# Editing a Minibinder Against an MpsC Domain-Containing Protein

## The target and its site

The target is the Na+-translocating membrane potential-generating system MpsC domain-containing protein from *Candidatus Epulonipiscium sp*; the sequence here may be one domain of it.

Target sequence: MKQNKEKLSKIIDEILTYLFSIGATDISVRVQEKEKEFIVHIQSDFALGHEKKIKQMSKFLNVPRQRDMEEYYWNLTGTSHVGKELFVVGIMIDRVEISTEGQQLEIYLYRQK

The binder is a minibinder of 80 residues.

Starting binder sequence: SEEEIIRILREEAGLNDLEVRLALLMLKHRAEILDDPEELRISVSEFFSGPNGILPDRFAKNSNSAEIVAELVELVKELQ

This is the structural model for those sequences.
């Protein structure tokens, strides 16, 4: 329970850092705890010319979740930064959905408890 | 071959079993994303020993680290 919410906060922090790097100026985050999973819904703008970076974000996050590597990594990051390593975020989540319309993007992240 | 990548990671880079699995997954994943061999090499090098690297610094101390990264990149592209 306690570590799950801390991990989720770190996941969101890393994604916000990435969104700022592509020129986000208006970000909303909604976190829902369901019986068996967390759902994170993020809506954001982004600056012109970053469409390829959004595709890269989707690819970096779309890696199979690795629960044992998650625990290993979590113990390491208690002392280090991972702000540019979306791969690490990806191994901590079960599914990601990213879509864009104009200069707006929408992200859904799913993490089972 | 994947076995040769694993051997290099364990024996030449000095990684433990979980670190080898993490590095192998990372190599395969980035090779699918990054088409440019030089961009891939830089990305892999940064993963191991960059400011935000999450693997032990043992690899960065190896005088052959650039050669090891280049060999890993070549081998992982052969898997694709």
């Amino acid at each position: 329970m306690k570590q799950n919410k801390e991990k989720l906060s770190k996941i969101i922090d890393e994604i916000l850092t990435y969104l700022f790097s592509i020129g986000a100026t208006d970000i909303s985050v909604r976190v829902q705890e369901k019986e068996k999973e967390f759902i994170v819904h993020i809506q954001s703008d982004f600056a012109l010319g970053h469409e390829k970076k959004i595709k890269q974000m989707s690819k970096f996050l779309n890696v199979p979740r690795q629960r044992d590597m998650e625990e290993y990594y979590w113990n390491l990051t208690g002392t280090s930064h991972v702000g540019k390593e979306l791969f690490v975020v990806g191994i901590m989540i079960d599914r990601v959905e990213i879509s864009t319309e104009g200069q707006q993007l929408e992200i859904y992240l799913y993490r089972q408890k | 071959s994947e076995e040769e990548i694993i051997r290099i990671l364990r024996e030449e880079a000095g990684l433990n079993d979980l670190e080898v699995r993490l590095a192998l997954l990372m190599l395969k994943h980035r090779a699918e994303i990054l088409d440019d061999p030089e961009e891939l090499r830089i990305s892999v090098s940064e993963f191991f020993s960059g400011p935000n690297g999450i693997l032990p610094d043992r690899f960065a101390k190896n005088s052959n680290s650039a050669e090891i990264v280049a060999e890993l990149v070549e081998l992982v592209k052969e898997l694709q």

Structures and outcomes alike are computed: each result is a predicted shift in binding, not a measurement.

The site is mostly helical. Target residues Phe60, Met69, Tyr72, Tyr73, Phe87, Val88 and Ile91 give it a greasy, aromatic character, with Val63 in a loop beside them. Around these lie charged groups: Lys52 and Lys59 are basic, while Asp68 and Glu85 are acidic.

The starting binder meets this surface mainly with its second helix. Its Leu18, Leu22, Leu25, Met26 and Ile33 supply nonpolar contacts. Its Arg21 pairs with target Asp68, and its Arg30 with target Glu85.

Each variant below is compared with the parent, the best design so far. An edit is carried forward only where the text says it joins the parent; otherwise the parent stays unchanged.

## L34Y

This edit replaces the binder's Leu34, in a loop after helix 2, with tyrosine. It is expected to leave affinity about where it was. Leu34 makes only marginal contact with target Gln56, whereas Tyr34 rests against target Phe60. The new aromatic contact is plausible chemistry, but it brings no clear predicted gain.

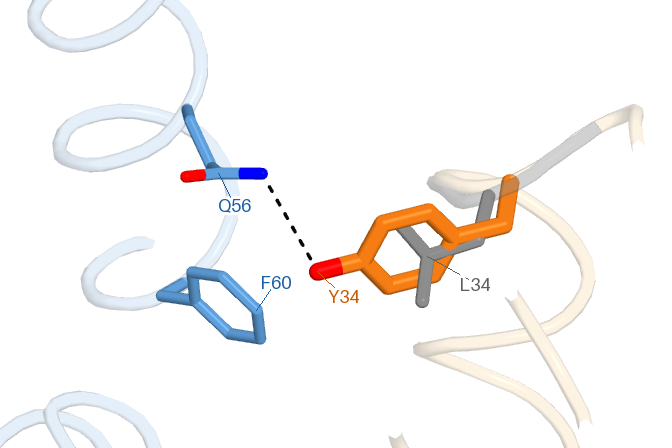
L34Y, with the old side chain in gray, the new one in orange, and target residues Gln56 and Phe60 in blue. The close-ups each come from a single predicted structure, whose polar contacts are dashed; the text counts only contacts that most of the models share.

## H29R

Here the binder's His29, on helix 2, becomes arginine, and little change in affinity is expected. Both side chains hydrogen-bond to the backbone of target Lys59. His29 also touches target Phe60 and Val63; Arg29 keeps Val63 but trades Phe60 for Phe87. Keeping the hydrogen bond while swapping one aromatic neighbor for another may explain the near-tie.

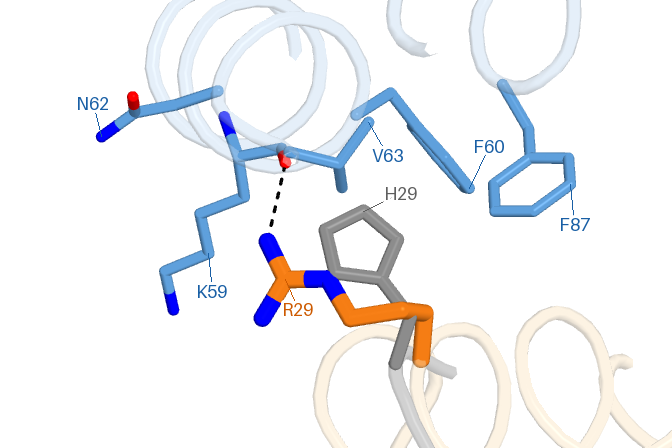
H29R beside target residues Lys59, Phe60, Val63 and Phe87.

## R21F, H29I, I33R

This variant makes three edits on the binder's helix 2: Arg21 to phenylalanine, His29 to isoleucine and Ile33 to arginine. Together they are expected to reduce affinity. In the parent, Arg21 bonds to target Gln66 and Asp68, His29 to the backbone of target Lys59, and Ile33 lies against target Lys59 and Phe60. The variant's placement is too uncertain to read new contacts from. Losing polar partners and putting a positive charge near Lys59 could both hurt, but the edits cannot be separated.

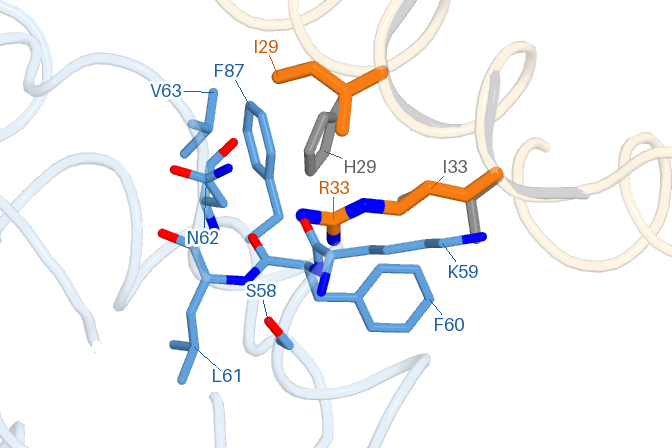
H29I and I33R, with the variant laid onto the earlier design's pose, near target residues Lys59, Phe60, Val63 and Phe87.

## R21K

Arg21 of the binder is changed to lysine, and affinity is expected to hold roughly steady. The salt bridge with target Asp68 and the contact with target Met69 both remain, while the hydrogen bond to target Gln66 disappears. The retained positive charge probably accounts for most of the tolerance.

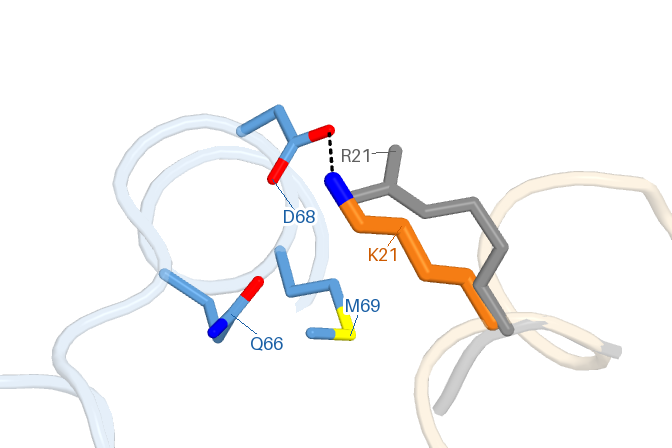
R21K facing target residues Gln66, Asp68 and Met69.

## F47Q

On the binder's helix 3, Phe47 gives way to glutamine, with no appreciable shift in affinity expected. Phe47 sits against target Phe87; Gln47 turns instead to target Glu85 and hydrogen-bonds to it. One reading is that a polar contact replaces a nonpolar one at similar value.

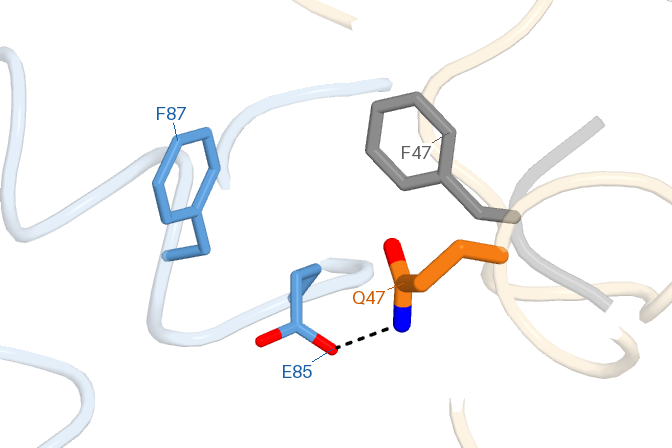
F47Q near target residues Glu85 and Phe87.

## I54L

The binder's loop residue Ile54 becomes leucine, an edit expected to be nearly neutral. Ile54 lies at the fringe of target Tyr73, Leu76, Val82 and Val88. Leu54 makes firmer contact with target Tyr72 and Tyr73, yet the prediction hardly moves. Both side chains are nonpolar and similar in size, which fits that result.

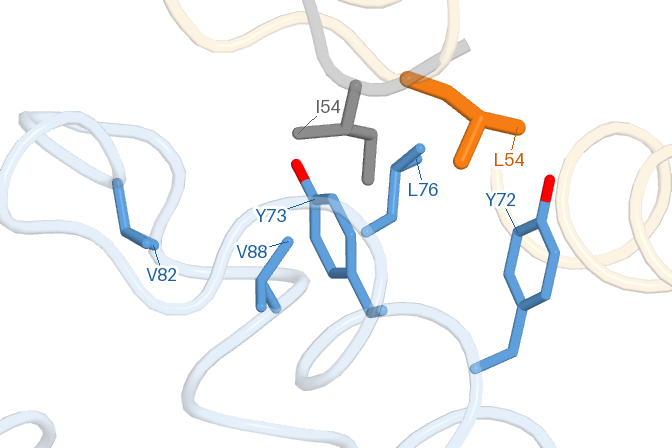
I54L among target residues Tyr72, Tyr73, Leu76, Val82 and Val88.

## I33M

Ile33, near the end of the binder's helix 2, is exchanged for methionine, and affinity is expected to stay about level. Met33 keeps contact with target Phe60 but reaches target Gln56 rather than Lys59. Elsewhere, binder Glu32 gains a salt bridge with target Lys59, while His29 loses its hydrogen bond to that residue's backbone. These mixed changes give no clear reason to expect a net gain or loss.

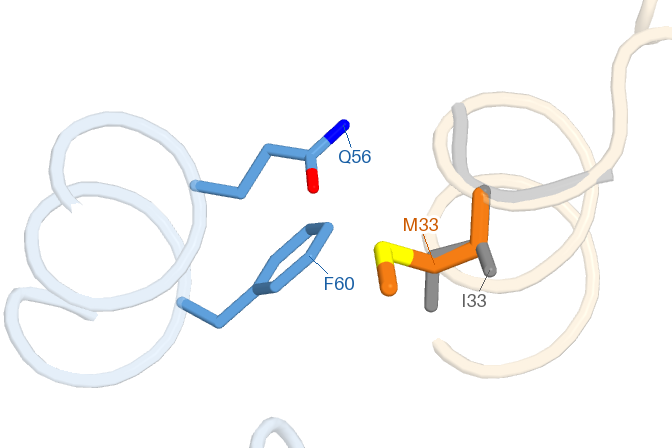
I33M near target residues Gln56 and Phe60, with the old binder laid onto the new pose.

## I54V

The binder's Ile54 is tried again, this time as valine, and again the expected effect on affinity is negligible. Val54 contacts target Tyr73, Glu85 and Val88. Like leucine, valine preserves the nonpolar character here, and the extra contacts do not translate into a predicted gain.

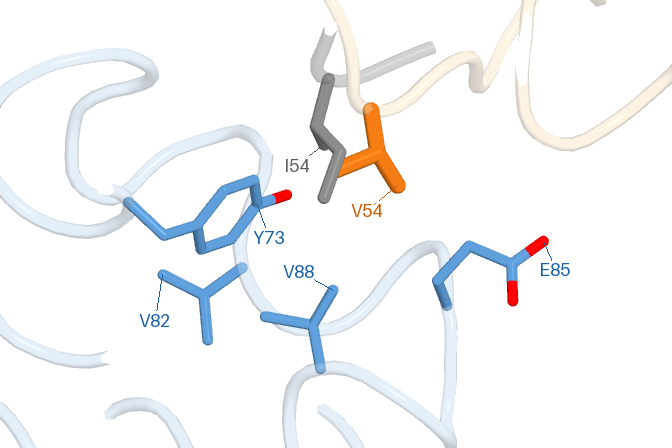
I54V near target residues Tyr73, Val82, Glu85 and Val88.

## R21E, L22D, I54H

Three binder edits arrive together: Arg21 to glutamate and Leu22 to aspartate on helix 2, and Ile54 to histidine in the loop. The variant is expected to reduce affinity. In the parent, Arg21 pairs with target Asp68, and Leu22 sits against target Met69 and Phe87. No reliable new arrangement emerges from the model. Glu21 would bring negative charge toward Asp68, and Asp22 would place charge among nonpolar groups; either is a likely problem, though neither is isolated.

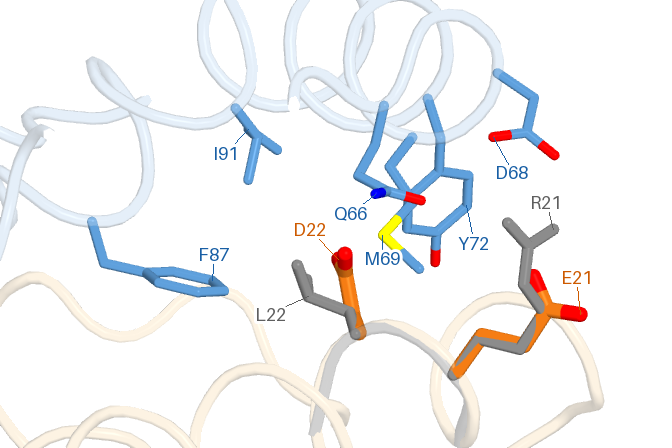
L22D and R21E, with the variant laid onto the earlier design's pose, near target residues Asp68, Met69, Phe87 and Ile91.

## L18I, L22F, L34F

This variant changes three binder leucines: Leu18 to isoleucine, Leu22 to phenylalanine and Leu34 to phenylalanine. The combination is expected to enhance affinity, and all three edits join the parent. Ile18 keeps target Tyr72 and adds Asp68 and Met69. Phe22 keeps target Met69 and Phe87 and adds Tyr73 and Ile91. Phe34 rests on target Phe60, where Leu34 had only marginal contact with Gln56. Broader nonpolar and aromatic contact is a reasonable explanation, but the gain cannot be assigned to any one edit.

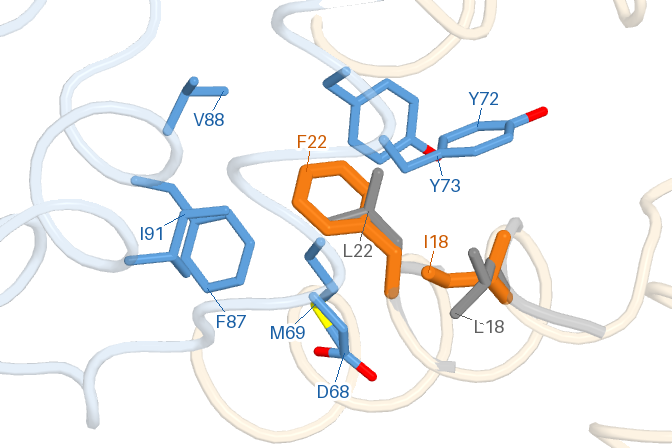
L22F and L18I among target residues Asp68, Met69, Tyr72, Tyr73, Phe87 and Ile91.

## I18L, E19D, I33Q

Three edits fall on the binder's helix 2: Ile18 returns to leucine, Glu19 becomes aspartate and Ile33 becomes glutamine. Together they are expected to reduce affinity. The parent's Ile18 touches target Asp68, Met69 and Tyr72, its Glu19 hydrogen-bonds to target Tyr72, and its Ile33 covers target Lys59 and Phe60. The variant's own contacts are not predicted with confidence. A polar Gln33 beside Phe60 may contribute, but the share of each edit is unknown.

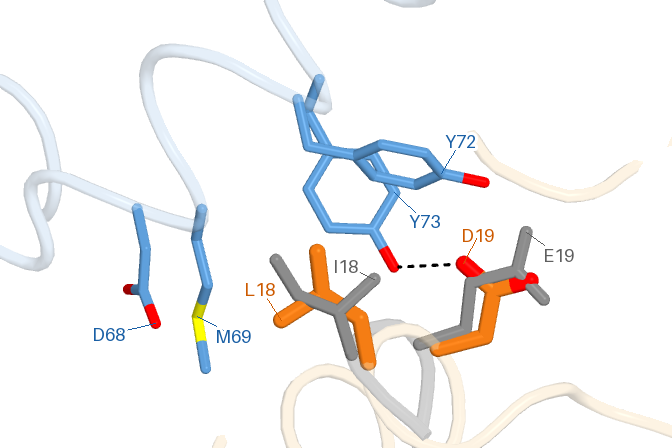
I18L and E19D near target residues Asp68, Met69, Tyr72 and Tyr73.

## H29N

The binder's His29 is replaced by asparagine, which is expected to enhance affinity by a wide margin; Asn29 joins the parent. Its side chain still hydrogen-bonds to the backbone of target Lys59, and it touches target Val63 and Phe87. Histidine and arginine make that same hydrogen bond, so the bond alone does not explain the improvement. Asparagine's smaller size may suit the spot better, but the contacts do not settle why the effect is so large.

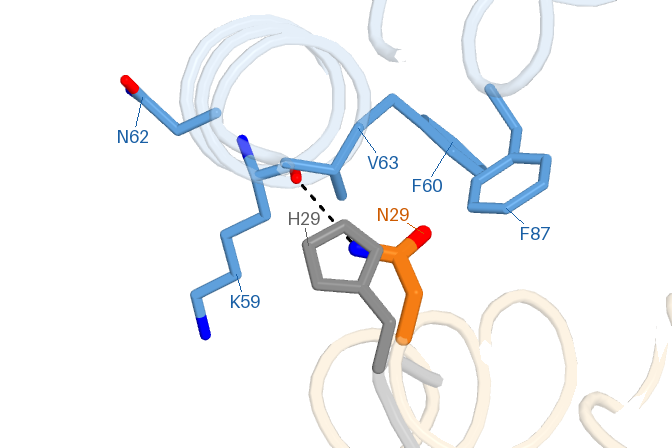
H29N near target residues Lys59, Phe60, Val63 and Phe87.

## I33V

Ile33 of the binder is trimmed to valine. This is expected to enhance affinity, and Val33 joins the parent. The residue still meets target Gln56, Lys59 and Phe60, so its own contacts barely distinguish the two. Nearby, binder Phe22 gains target Val88 and Asn29 gains target Phe60. A slightly smaller nonpolar side chain may let its neighbors settle better.

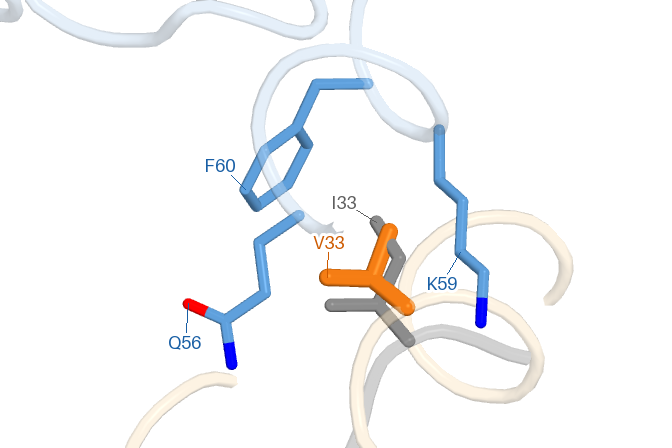
I33V against target residues Gln56, Lys59 and Phe60.

## S43Y

Ser43, on the binder's helix 3, becomes tyrosine, and the edit is expected to reduce affinity sharply. Ser43 has no steady contact with the target, whereas Tyr43 hydrogen-bonds to target Glu85. Meanwhile, binder Phe22 loses target Val88, and Asn29 loses target Phe60 and Val63. The bulk of tyrosine may disturb the fit more than its new bond repays.

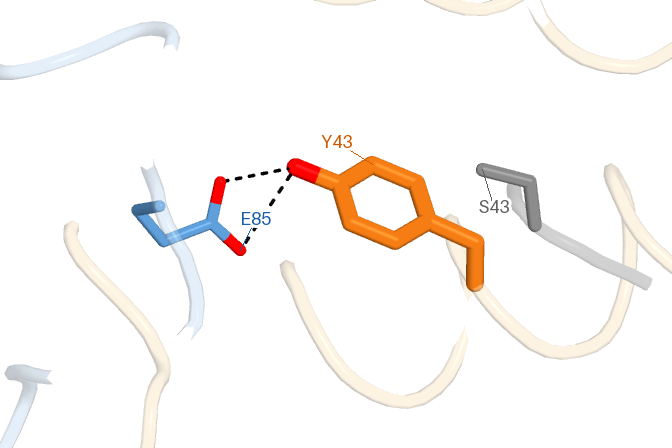
S43Y near target residue Glu85.

## A66R

On the binder's helix 5, Ala66 changes to arginine, with affinity expected to remain essentially the same. Neither side chain makes steady contact with the target. That distance from the interface is the simplest explanation for the small effect.

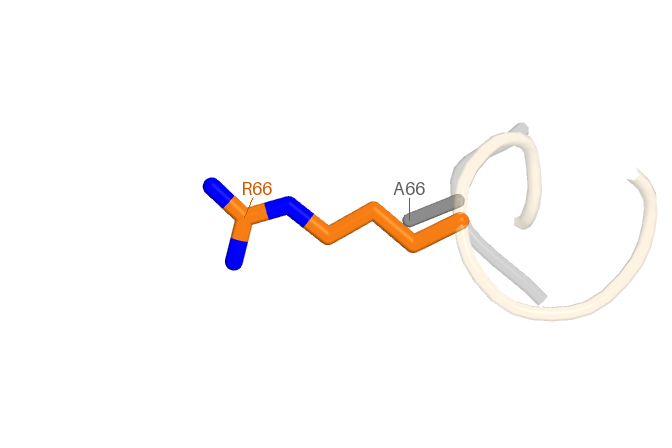
A66R, with no target residue close enough to be drawn.

## M26V

The binder's Met26, on helix 2, is shortened to valine, which is expected to reduce affinity. Both residues touch target Phe87, but binder Phe22 loses target Val88, and Asn29 loses target Phe60 and Val63. Valine is smaller than methionine and may fill the space beside Phe87 less well.

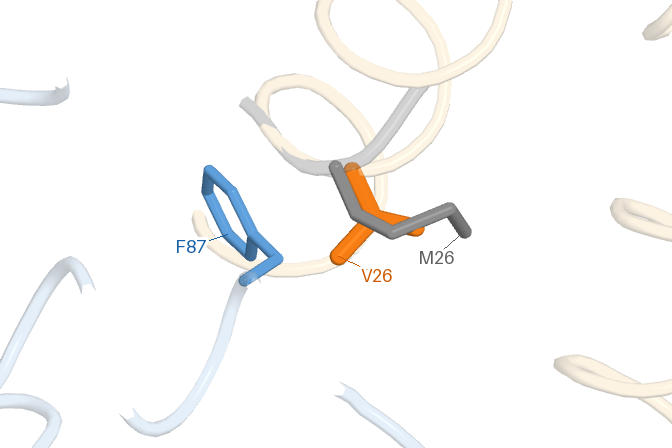
M26V beside target residue Phe87.

## V33S

Val33 of the binder becomes serine, an edit expected to reduce affinity strongly. Ser33 still reaches target Lys59 and Phe60 but loses Gln56. Serine is small and polar, so it probably offers this patch too little nonpolar surface.

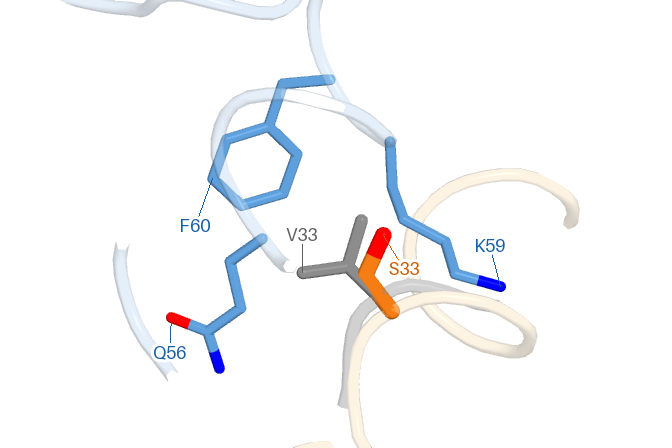
V33S near target residues Gln56, Lys59 and Phe60.

## E39R

Glu39, on the binder's helix 3, is reversed in charge to arginine, and a large reduction in affinity is expected. Glu39 forms a salt bridge with target Lys52; Arg39 has no steady target contact. Binder Asp35 picks up Lys52 instead, yet this does not rescue the prediction. Placing positive charge near a lysine is a likely cause.

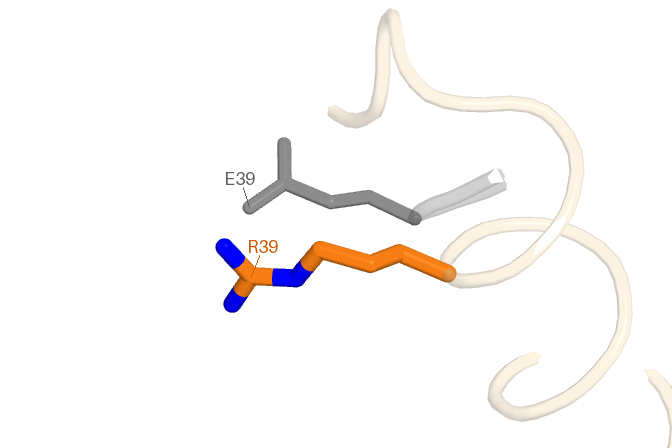
E39R, with the old binder laid onto the new pose and no target residue close enough to be drawn.

## The final design

The best design is the parent that emerges from I33V. It carries L18I, L22F, H29N, I33V and L34F, and is expected to bind far more strongly than the starting binder.

Final binder sequence: SEEEIIRILREEAGLNDIEVRFALLMLKNRAEVFDDPEELRISVSEFFSGPNGILPDRFAKNSNSAEIVAELVELVKELQ

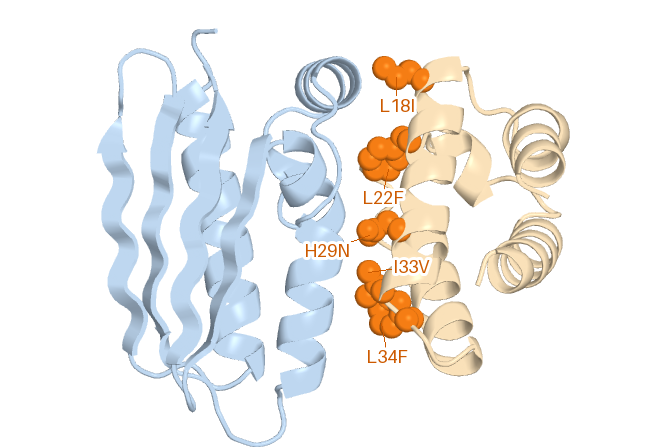
The whole final complex, with the target in pale blue, the binder in pale orange, and side chains that differ from the start as orange spheres.

## What this target wants from a binder

The predictions favor a nonpolar helix face against the target's aromatic patch. Binder positions 18, 22, 25 and 26 carry much of it. Phenylalanine at 22 and isoleucine at 18 belong to a favorable combination, though neither is proven alone. At 26, methionine is preferred to valine.

Position 33 favors a compact nonpolar side chain: valine is predicted to beat isoleucine, methionine is about equal to isoleucine, and serine is strongly disfavored. Position 29 favors asparagine, whose side chain bonds to the backbone of target Lys59.

Charge should complement the target. A positive residue at 21 suits target Asp68, with arginine and lysine nearly equivalent, and Arg30 faces target Glu85. Glutamate at 39 suits target Lys52, and reversing it is predicted to be costly.

Position 54 accepts several nonpolar side chains, and position 47 accepts phenylalanine or glutamine. The predictions advise against tyrosine at 43, even though it gains a hydrogen bond. Acidic residues at 21 and 22 also look risky, but they were tried only together. A new contact helps only if the rest of the interface keeps its fit.